Designing a nanobody against a Pedobacter DUF6265 family protein

The target is a DUF6265 family protein from Pedobacter, possibly a single domain of it: MKMKGNLFVVCKLFMMVSSQLAYSQSKVEKEFEKLEWLVGKWERTNSKPGQSGYEEWAKVTPTKITGKGVTLKGKEIVFLEELEINIQGDEIFYNVKISGEPEPVSFKFTSISNKDFVCENAAHDFPKKITYQKKGKNVTAIVSGNGQVLLYEFSPSTRRTN

The starting design is a 119-residue nanobody: QVQLQESGGGLVQAGGSLRLSCAASGIILDNFNLAWYRQTPGKQRERIAIISFFVLDQYVDSVKGRFTISRDDAKNTMYLQMNSLIPEDTAVYYCNLGPFGRARGKTFWGRGTQVTVSS

Computed backbone of the complex, before any changes:
């Protein structure tokens, strides 16, 4: 009786702890799934004359989406950003890799829906905030901070969406 | 040392024009977004025009069609042509070099130049 009662209590506490951990992981993973619309290739529609650009996003795991932002003059790549959106603990982060540095620049998600997200890093002078908004088939990315606003417009890539 | 020096400000009657210049030394404009800001007493500094590295030039609605931002890379200088000036344009005007892209970067500010538009 005494040994069986103690084992039952230990098993009950263990199952309660396991349930809480599973619930926590499931919540942030459900939020992460809202980003499925971002996967694909996006052509920039408001580039300067003589330039073009695109973003390309791919889901690598259930907790990681990788991306790149590419700017070209003609056929030459003149600017490249390597990007990653991932889960870290109970939060989602937008990460920008910096060449020659061991750590990325990270922005924490502060808002997420099935068509929008906002991520922020208040410690930066610029950018402090990155916002993505899907409007119909098109996407707007807004990079902002300290009174500066950079607006990037995108449409789905036609070569890849057929 | 990096320095941005504004010039071309001053007093002008309403309806007049001014051209502001921002000469850079110790840095090359090519690697930046180029912007003009203005500030009136008691208000926050407002960006009014930008030449972006990647996207079309942008203006706030209050200056669209009247102000034109431009650059001269050979002179390492940026400009703001201000036409059809009104008293509400009275402010200190600042040039700014900002980073482009999503990674953090350095920002540089000029000292400012006063523009006063009399009625």
């Amino acid at each position: 009786m005494k040994m069986k009662g103690n084992l039952f209590v230990v098993c009950k506490l263990f199952m309660m702890v396991s349930s809480q951990l599973a619930y926590s992981q499931s919540k942030v993973e459900k939020e992460f799934e809202k980003l499925e619309w971002l996967v694909g290739k996006w052509e920039r529609t408001n580039s300067k004359p003589g330039q073009s650009g695109y973003e390309e996003w791919a889901k690598v795991t259930p907790t990681k989406i990788t991306g790149k932002g590419v700017t070209l003059k003609g056929k030459e790549i003149v600017f490249l950003e390597e990007l990653e959106i991932n889960i870290q603990g109970d939060e989602i982060f937008y990460n920008v890799k910096i060449s020659g540095e061991p750590e990325p620049v990270s922005f924490k998600f502060t808002s997420i829906s099935n068509k929008d997200f906002v991520c922020e890093n208040a410690a930066h002078d610029f950018p402090k905030k990155i916002t993505y908004q899907k409007k119909g088939k098109n996407v707007t990315a807004i990079v902002s901070g300290n009174g500066q606003v950079l607006l990037y417009e995108f449409s789905p890539s036609t070569r890849r969406t057929n | 040392q990096v320095q941005l020096q504004e010039s071309g400000g001053g007093l002008v009657q309403a309806g007049g024009s001014l051209r502001l210049s921002c000469a850079a030394s110790g840095i090359i404009l090519d690697n930046f977004n180029l912007a003009w800001y203005r500030q009136t007493p008691g208000k926050q500094r407002e960006r009014i025009a930008i030449i972006s590295f990647f996207v079309l030039d942008q203006y706030v609605d209050s200056v669209k069609g009247r102000f034109t931002i431009s650059r001269d890379d050979a002179k390492n200088t940026m400009y703001l042509q201000m036409n059809s000036l009104i008293p509400e344009d009275t402010a200190v005007y600042y040039c700014n070099l900002g980073p482009f892209g999503r990674a953090r970067g350095k920002t540089f500010w000029g000292r400012g130049t006063q523009v006063t538009v009399s009625s």

Residues are numbered sequentially along each chain, not by an antibody scheme. All structures and outcomes here come from computer modelling, and none has been measured.

The nanobody sits mainly on two loops. CDR2 hydrogen-bonds through its backbone to the target's Asn46, Lys48 and Gln51, rests Phe54 and Val55 against target Tyr152, and pairs Asp57 with target Lys48. In CDR3, Arg102 forms salt bridges with the target's Glu55 and Glu81, while Pro99 and Phe100 meet target Phe126 and Phe79. Each step is compared with the template, meaning the best design so far.

1. Problem: What happens with V55N in CDR2 and G101I in CDR3? Solution: The pair is predicted to be very damaging, and the model cannot place the binder reliably. Asn55 puts a polar group where valine lay against target Asn46 and Tyr152. Ile101 may crowd a spot where glycine only skims target Phe79 and Glu81. Either could be responsible.

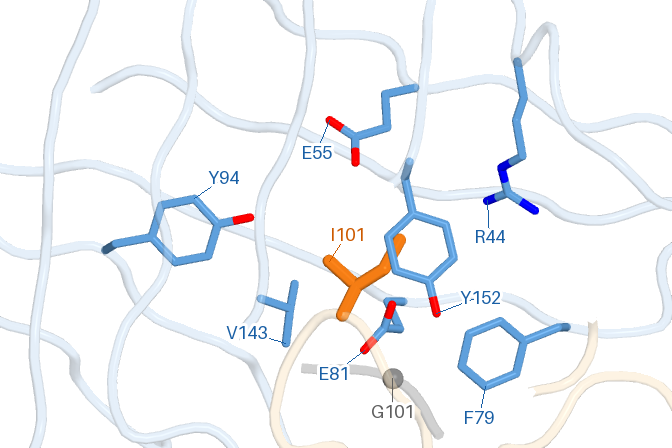
G101I near target Phe79, Glu81 and Tyr152, with the old side chain gray, the new one orange and target residues blue. Dashes in these pictures mark polar contacts in a single prediction; the discussion ignores those that don't recur across predictions.

2. Problem: How do L56K and D57A fare in CDR2? Solution: They come out behind in the prediction, with no dependable pose. Leu56 bonds to target Asn46 through its backbone, which lysine could also do. However, Ala57 cannot keep the salt bridge to target Lys48, and the added positive charge may repel that residue.

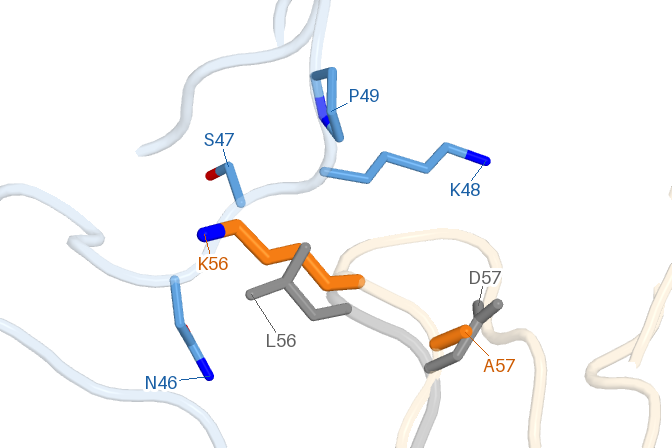
L56K and D57A beside target Asn46, Ser47 and Lys48.

3. Problem: What follows from F54K and Q58Y, both in CDR2? Solution: The binder is far less likely to bind, by the model, and its placement is uncertain. Lysine replaces a ring lying against target Thr71, Phe79 and Tyr152, and may clash in charge with nearby target Arg44. Gln58 only grazes target Leu151, and tyrosine's share in the result is unknown.

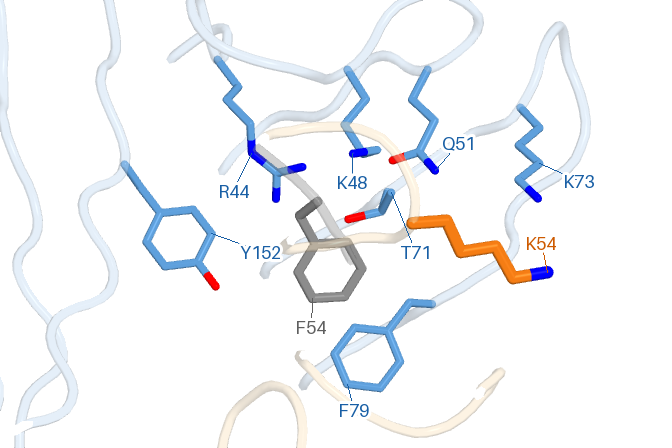
F54K laid onto the earlier design's pose, near target Arg44, Thr71, Phe79 and Tyr152.

4. Problem: What do D57S in CDR2 and N96A in CDR3 do? Solution: The modelled interface deteriorates sharply, leaving no reliable pose. Serine lacks the charge that paired with target Lys48, and alanine removes an amide at the edge of target Gln148. The salt bridge is the likelier loss, though the changes are not separated.

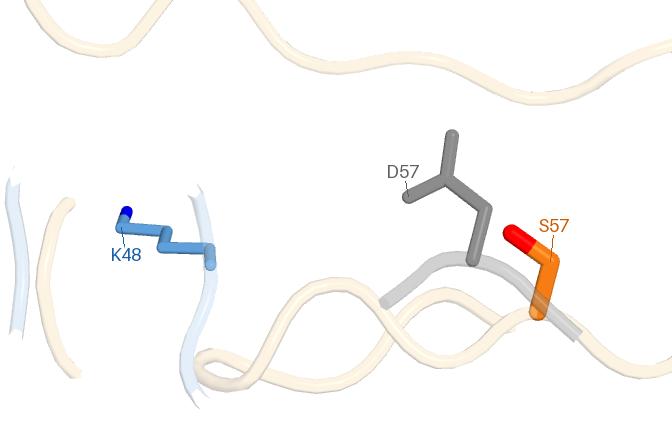
D57S beside target Lys48.

5. Problem: How does CDR2 respond to I51V and S52I? Solution: This variant is predicted to bind worse and cannot be docked with confidence. Ile51 has little contact with target Lys48, whereas Ser52 bonds to it through the backbone. A branched, oily side chain at 52 might disturb that local shape.

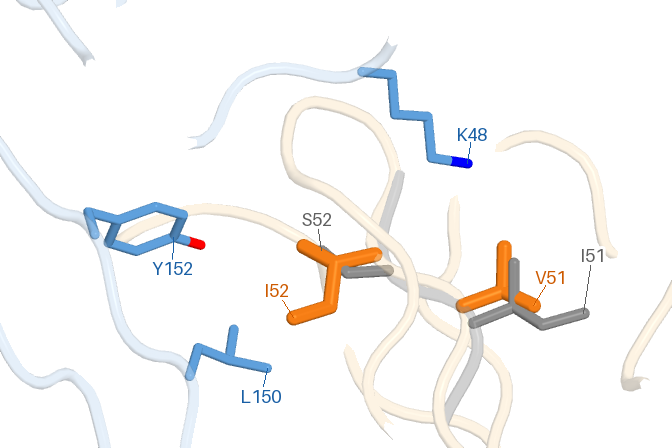
S52I and I51V near target Lys48, Leu150 and Tyr152.

6. Problem: What about S52T in CDR2 with G98P in CDR3? Solution: They fall far behind in the prediction, without a settled pose. Threonine adds a branch beside the backbone bond to target Lys48. Proline restricts the backbone where a flexible glycine brushes target Gln148. Either might distort its loop.

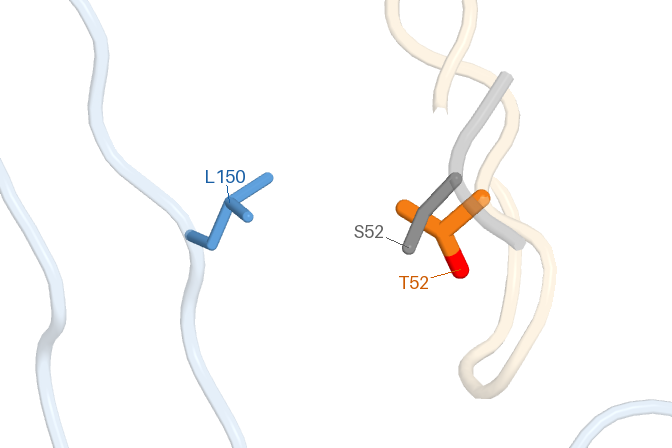
S52T near target Leu150.

7. Problem: What does G98L do alone in CDR3? Solution: The modelled interface improves greatly, and this becomes the template. Where glycine hardly reached target Gln148, leucine lies against both it and target Phe126, probably filling vacant space. Binder Asn96 gains a hydrogen bond to Gln148, and binder Ala103 picks up target Val96 and His124, although binder Arg104 leaves His124.

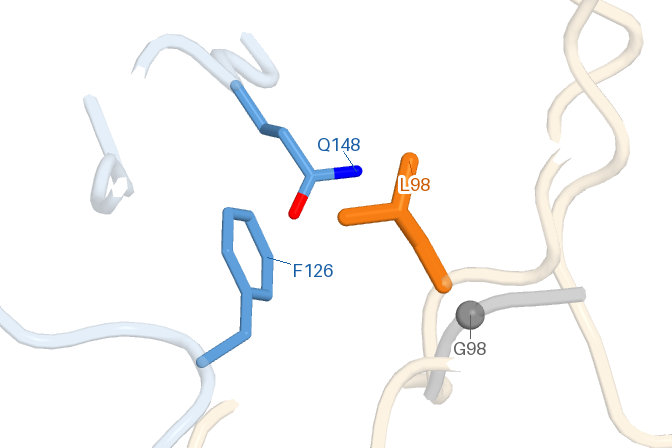
G98L with target Phe126 and Gln148.

8. Problem: What is the effect of F54W in CDR2? Solution: It is predicted to be damaging. Tryptophan touches the same target residues as phenylalanine (Arg44, Thr71, Phe79 and Tyr152) and keeps the backbone bond to target Lys48. The larger ring finds no new partner, and the contacts do not explain the decline.

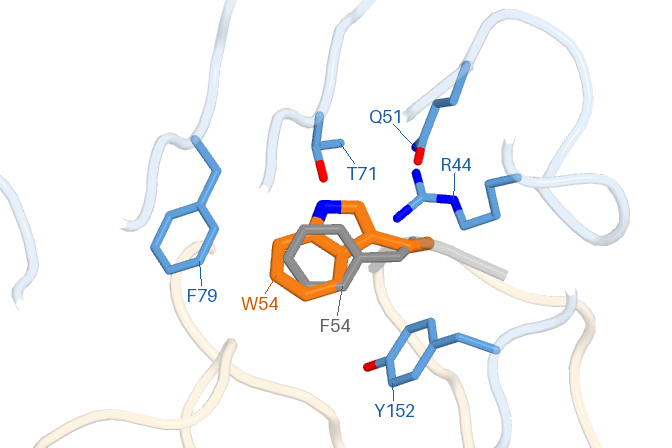
F54W among target Arg44, Thr71, Phe79 and Tyr152.

9. Problem: How does V55W fare next door? Solution: The design is less likely to bind, by the model. Tryptophan meets target Asn46 and Tyr152 just as valine does, while binder Arg104 loses the template's salt bridge to target Glu101. The bulk may shift the binder's seating.

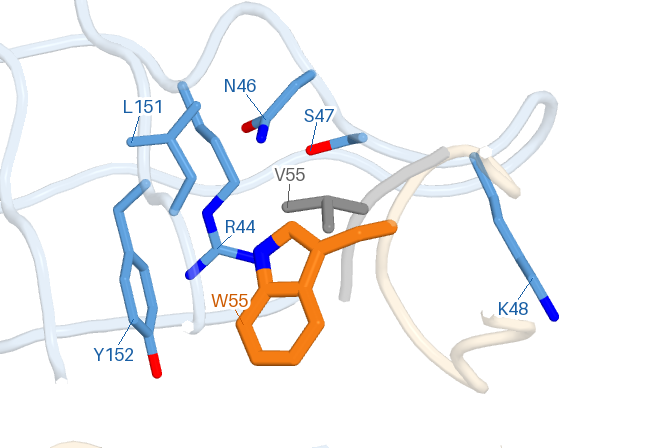
V55W near target Asn46 and Tyr152.

10. Problem: What comes of F54E in CDR2 with R104Y in CDR3? Solution: The pair is predicted to bind worse. Glu54 gives up target Phe79 but gains a salt bridge to target Arg44 and hydrogen bonds to target Thr71 and Tyr152. Tyr104 loses arginine's contact with target Ile98 and its salt bridge to target Glu101. That loss may outweigh the gains, but neither change is tested alone.

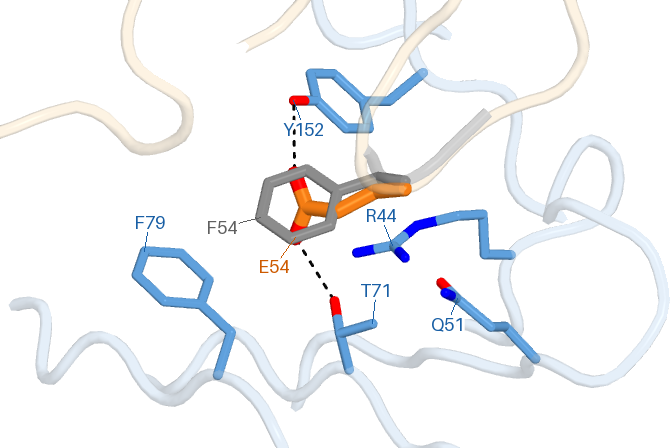
F54E among target Arg44, Thr71, Phe79 and Tyr152.

11. Problem: What do S52N and L56I do in CDR2? Solution: They come out ahead in the prediction and join Leu98 in the template. Both positions keep their backbone bonds, to target Lys48 and Asn46 respectively. CDR3 actually loses its links to target Val143, His124 and Glu101, so the contacts do not account for the gain.

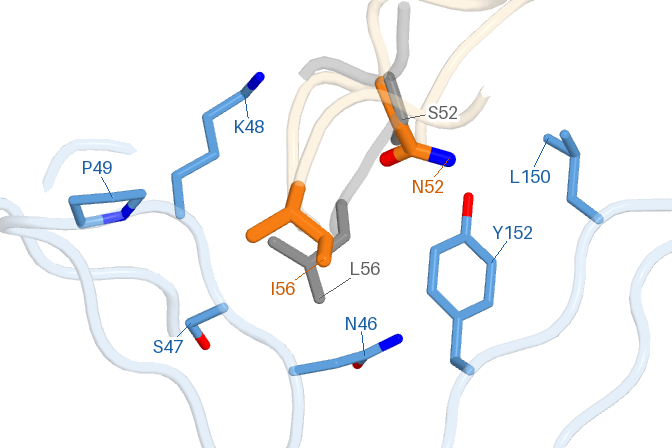
L56I and S52N near target Asn46, Lys48 and Leu150.

12. Problem: How do I50N and D57W affect CDR2? Solution: The modelled interface deteriorates badly. The light touch on target Leu150 and the salt bridge to target Lys48 both go, and neither new residue holds a lasting contact. Binder Asn52 and Asn96 also lose their hydrogen bonds, suggesting that the disturbance reaches both loops.

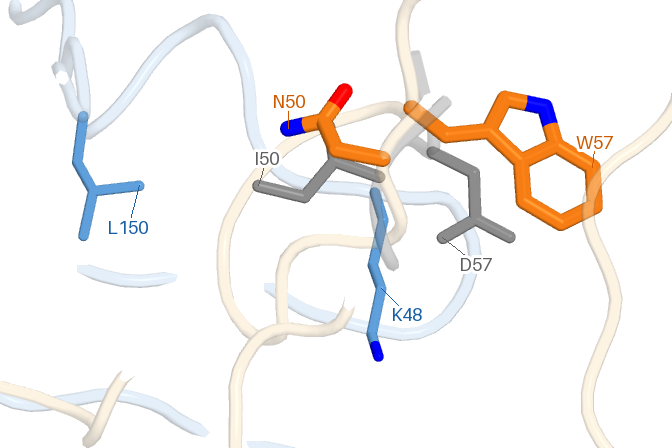
D57W and I50N near target Lys48 and Leu150.

13. Problem: What does D57M do by itself? Solution: It is predicted to be severely damaging, and no trustworthy pose emerges. Methionine cannot pair with the charge of target Lys48. This step isolates the position and, together with the alanine, serine and tryptophan variants, suggests that the salt bridge anchors CDR2.

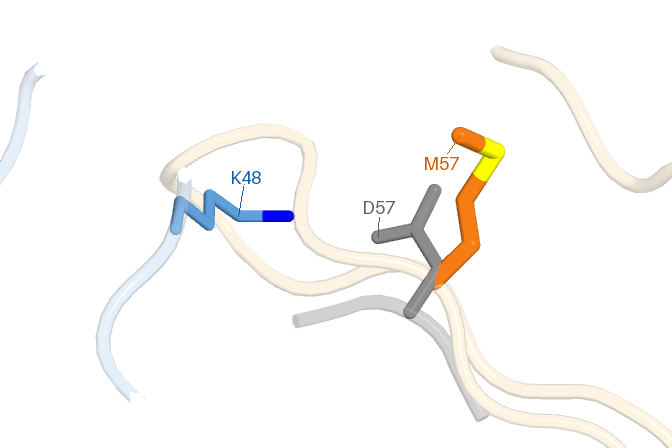
D57M laid onto the earlier design's pose, beside target Lys48.

14. Problem: What happens with V55L in CDR2 and K106L in CDR3? Solution: The variant is predicted to bind much worse, with its position unresolved. Leucine branches farther out than valine and may fit target Asn46 and Tyr152 less well. Leu106 removes a positive charge loosely adjoining target Asp125. The effects cannot be told apart.

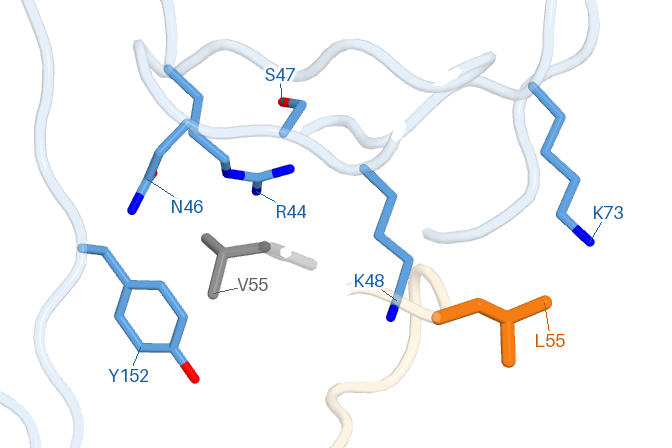
V55L laid onto the earlier design's pose, near target Asn46 and Tyr152.

15. Problem: How do F54D and V55I fare in CDR2? Solution: The pair is predicted to be advantageous, and both enter the template. Asp54 gives up the ring's contacts with target Thr71 and Phe79, but forms a salt bridge to target Arg44 and hydrogen bonds to target Tyr152 and the Lys48 backbone. Ile55 keeps valine's contacts, and binder Arg104 regains target Glu101. The charge pairing plausibly helps, although neither change can take sole credit.

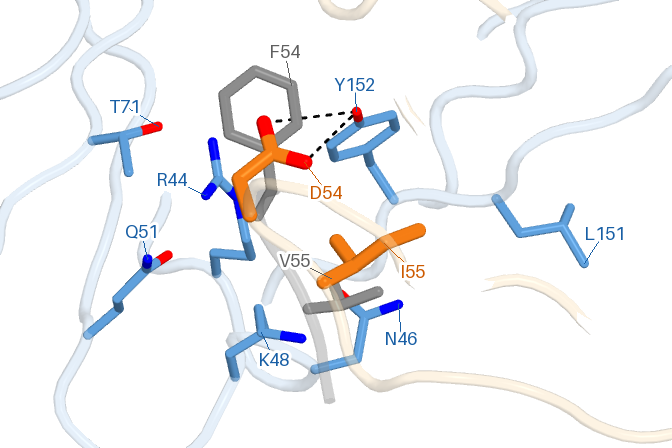
F54D and V55I near target Arg44, Asn46, Lys48 and Tyr152.

16. Problem: What does A103G do in CDR3? Solution: It is predicted to be tolerated, about level with the template, which keeps alanine. Glycine loses contact with target Val96, Ile98 and Val105, retains the backbone bond to target His124 and adds one to target Glu81. Binder Asp54 also bonds to target Thr71. Gains and losses appear to cancel.

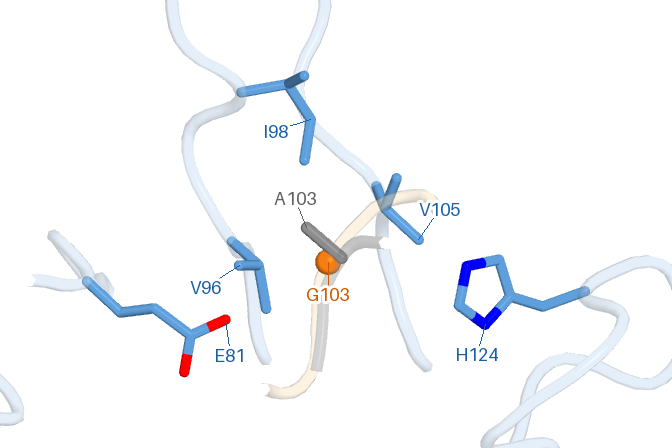
A103G among target Glu81, Val96, Ile98, Val105 and His124.

The best design comes from step 15 and carries S52N, F54D, V55I, L56I and G98L. It is predicted to bind far better than the start, with a confidently modelled interface.

Its sequence is: QVQLQESGGGLVQAGGSLRLSCAASGIILDNFNLAWYRQTPGKQRERIAIINFDIIDQYVDSVKGRFTISRDDAKNTMYLQMNSLIPEDTAVYYCNLLPFGRARGKTFWGRGTQVTVSS

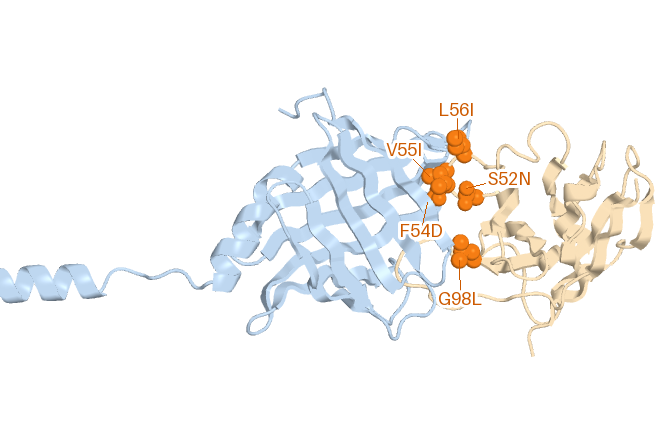
The final complex, with the target pale blue, the binder pale orange and side chains that differ from the start as orange spheres.

Against this target, the predictions most clearly favor leucine at binder position 98, against target Phe126, Gln148 and Leu150, and aspartate at 57, facing target Lys48. They also favor two pairs in CDR2: Asp54 facing target Arg44 with Ile55 against target Tyr152, and Asn52 with Ile56, whose backbones hold target Lys48 and Asn46. In CDR3, Arg102 remains paired with target Glu55 and Glu81, and Pro99 and Phe100 meet target aromatic rings, though none of these is varied. Arg104, opposite target Glu101, seems worth keeping, while 103 accepts alanine or glycine.

The predictions argue against an uncharged residue at binder position 57 and against tryptophan at 54 or 55. Lysine at 54, isoleucine or threonine at 52, asparagine or leucine at 55, proline at 98 and isoleucine at 101 also warrant caution, although each is seen only alongside another change.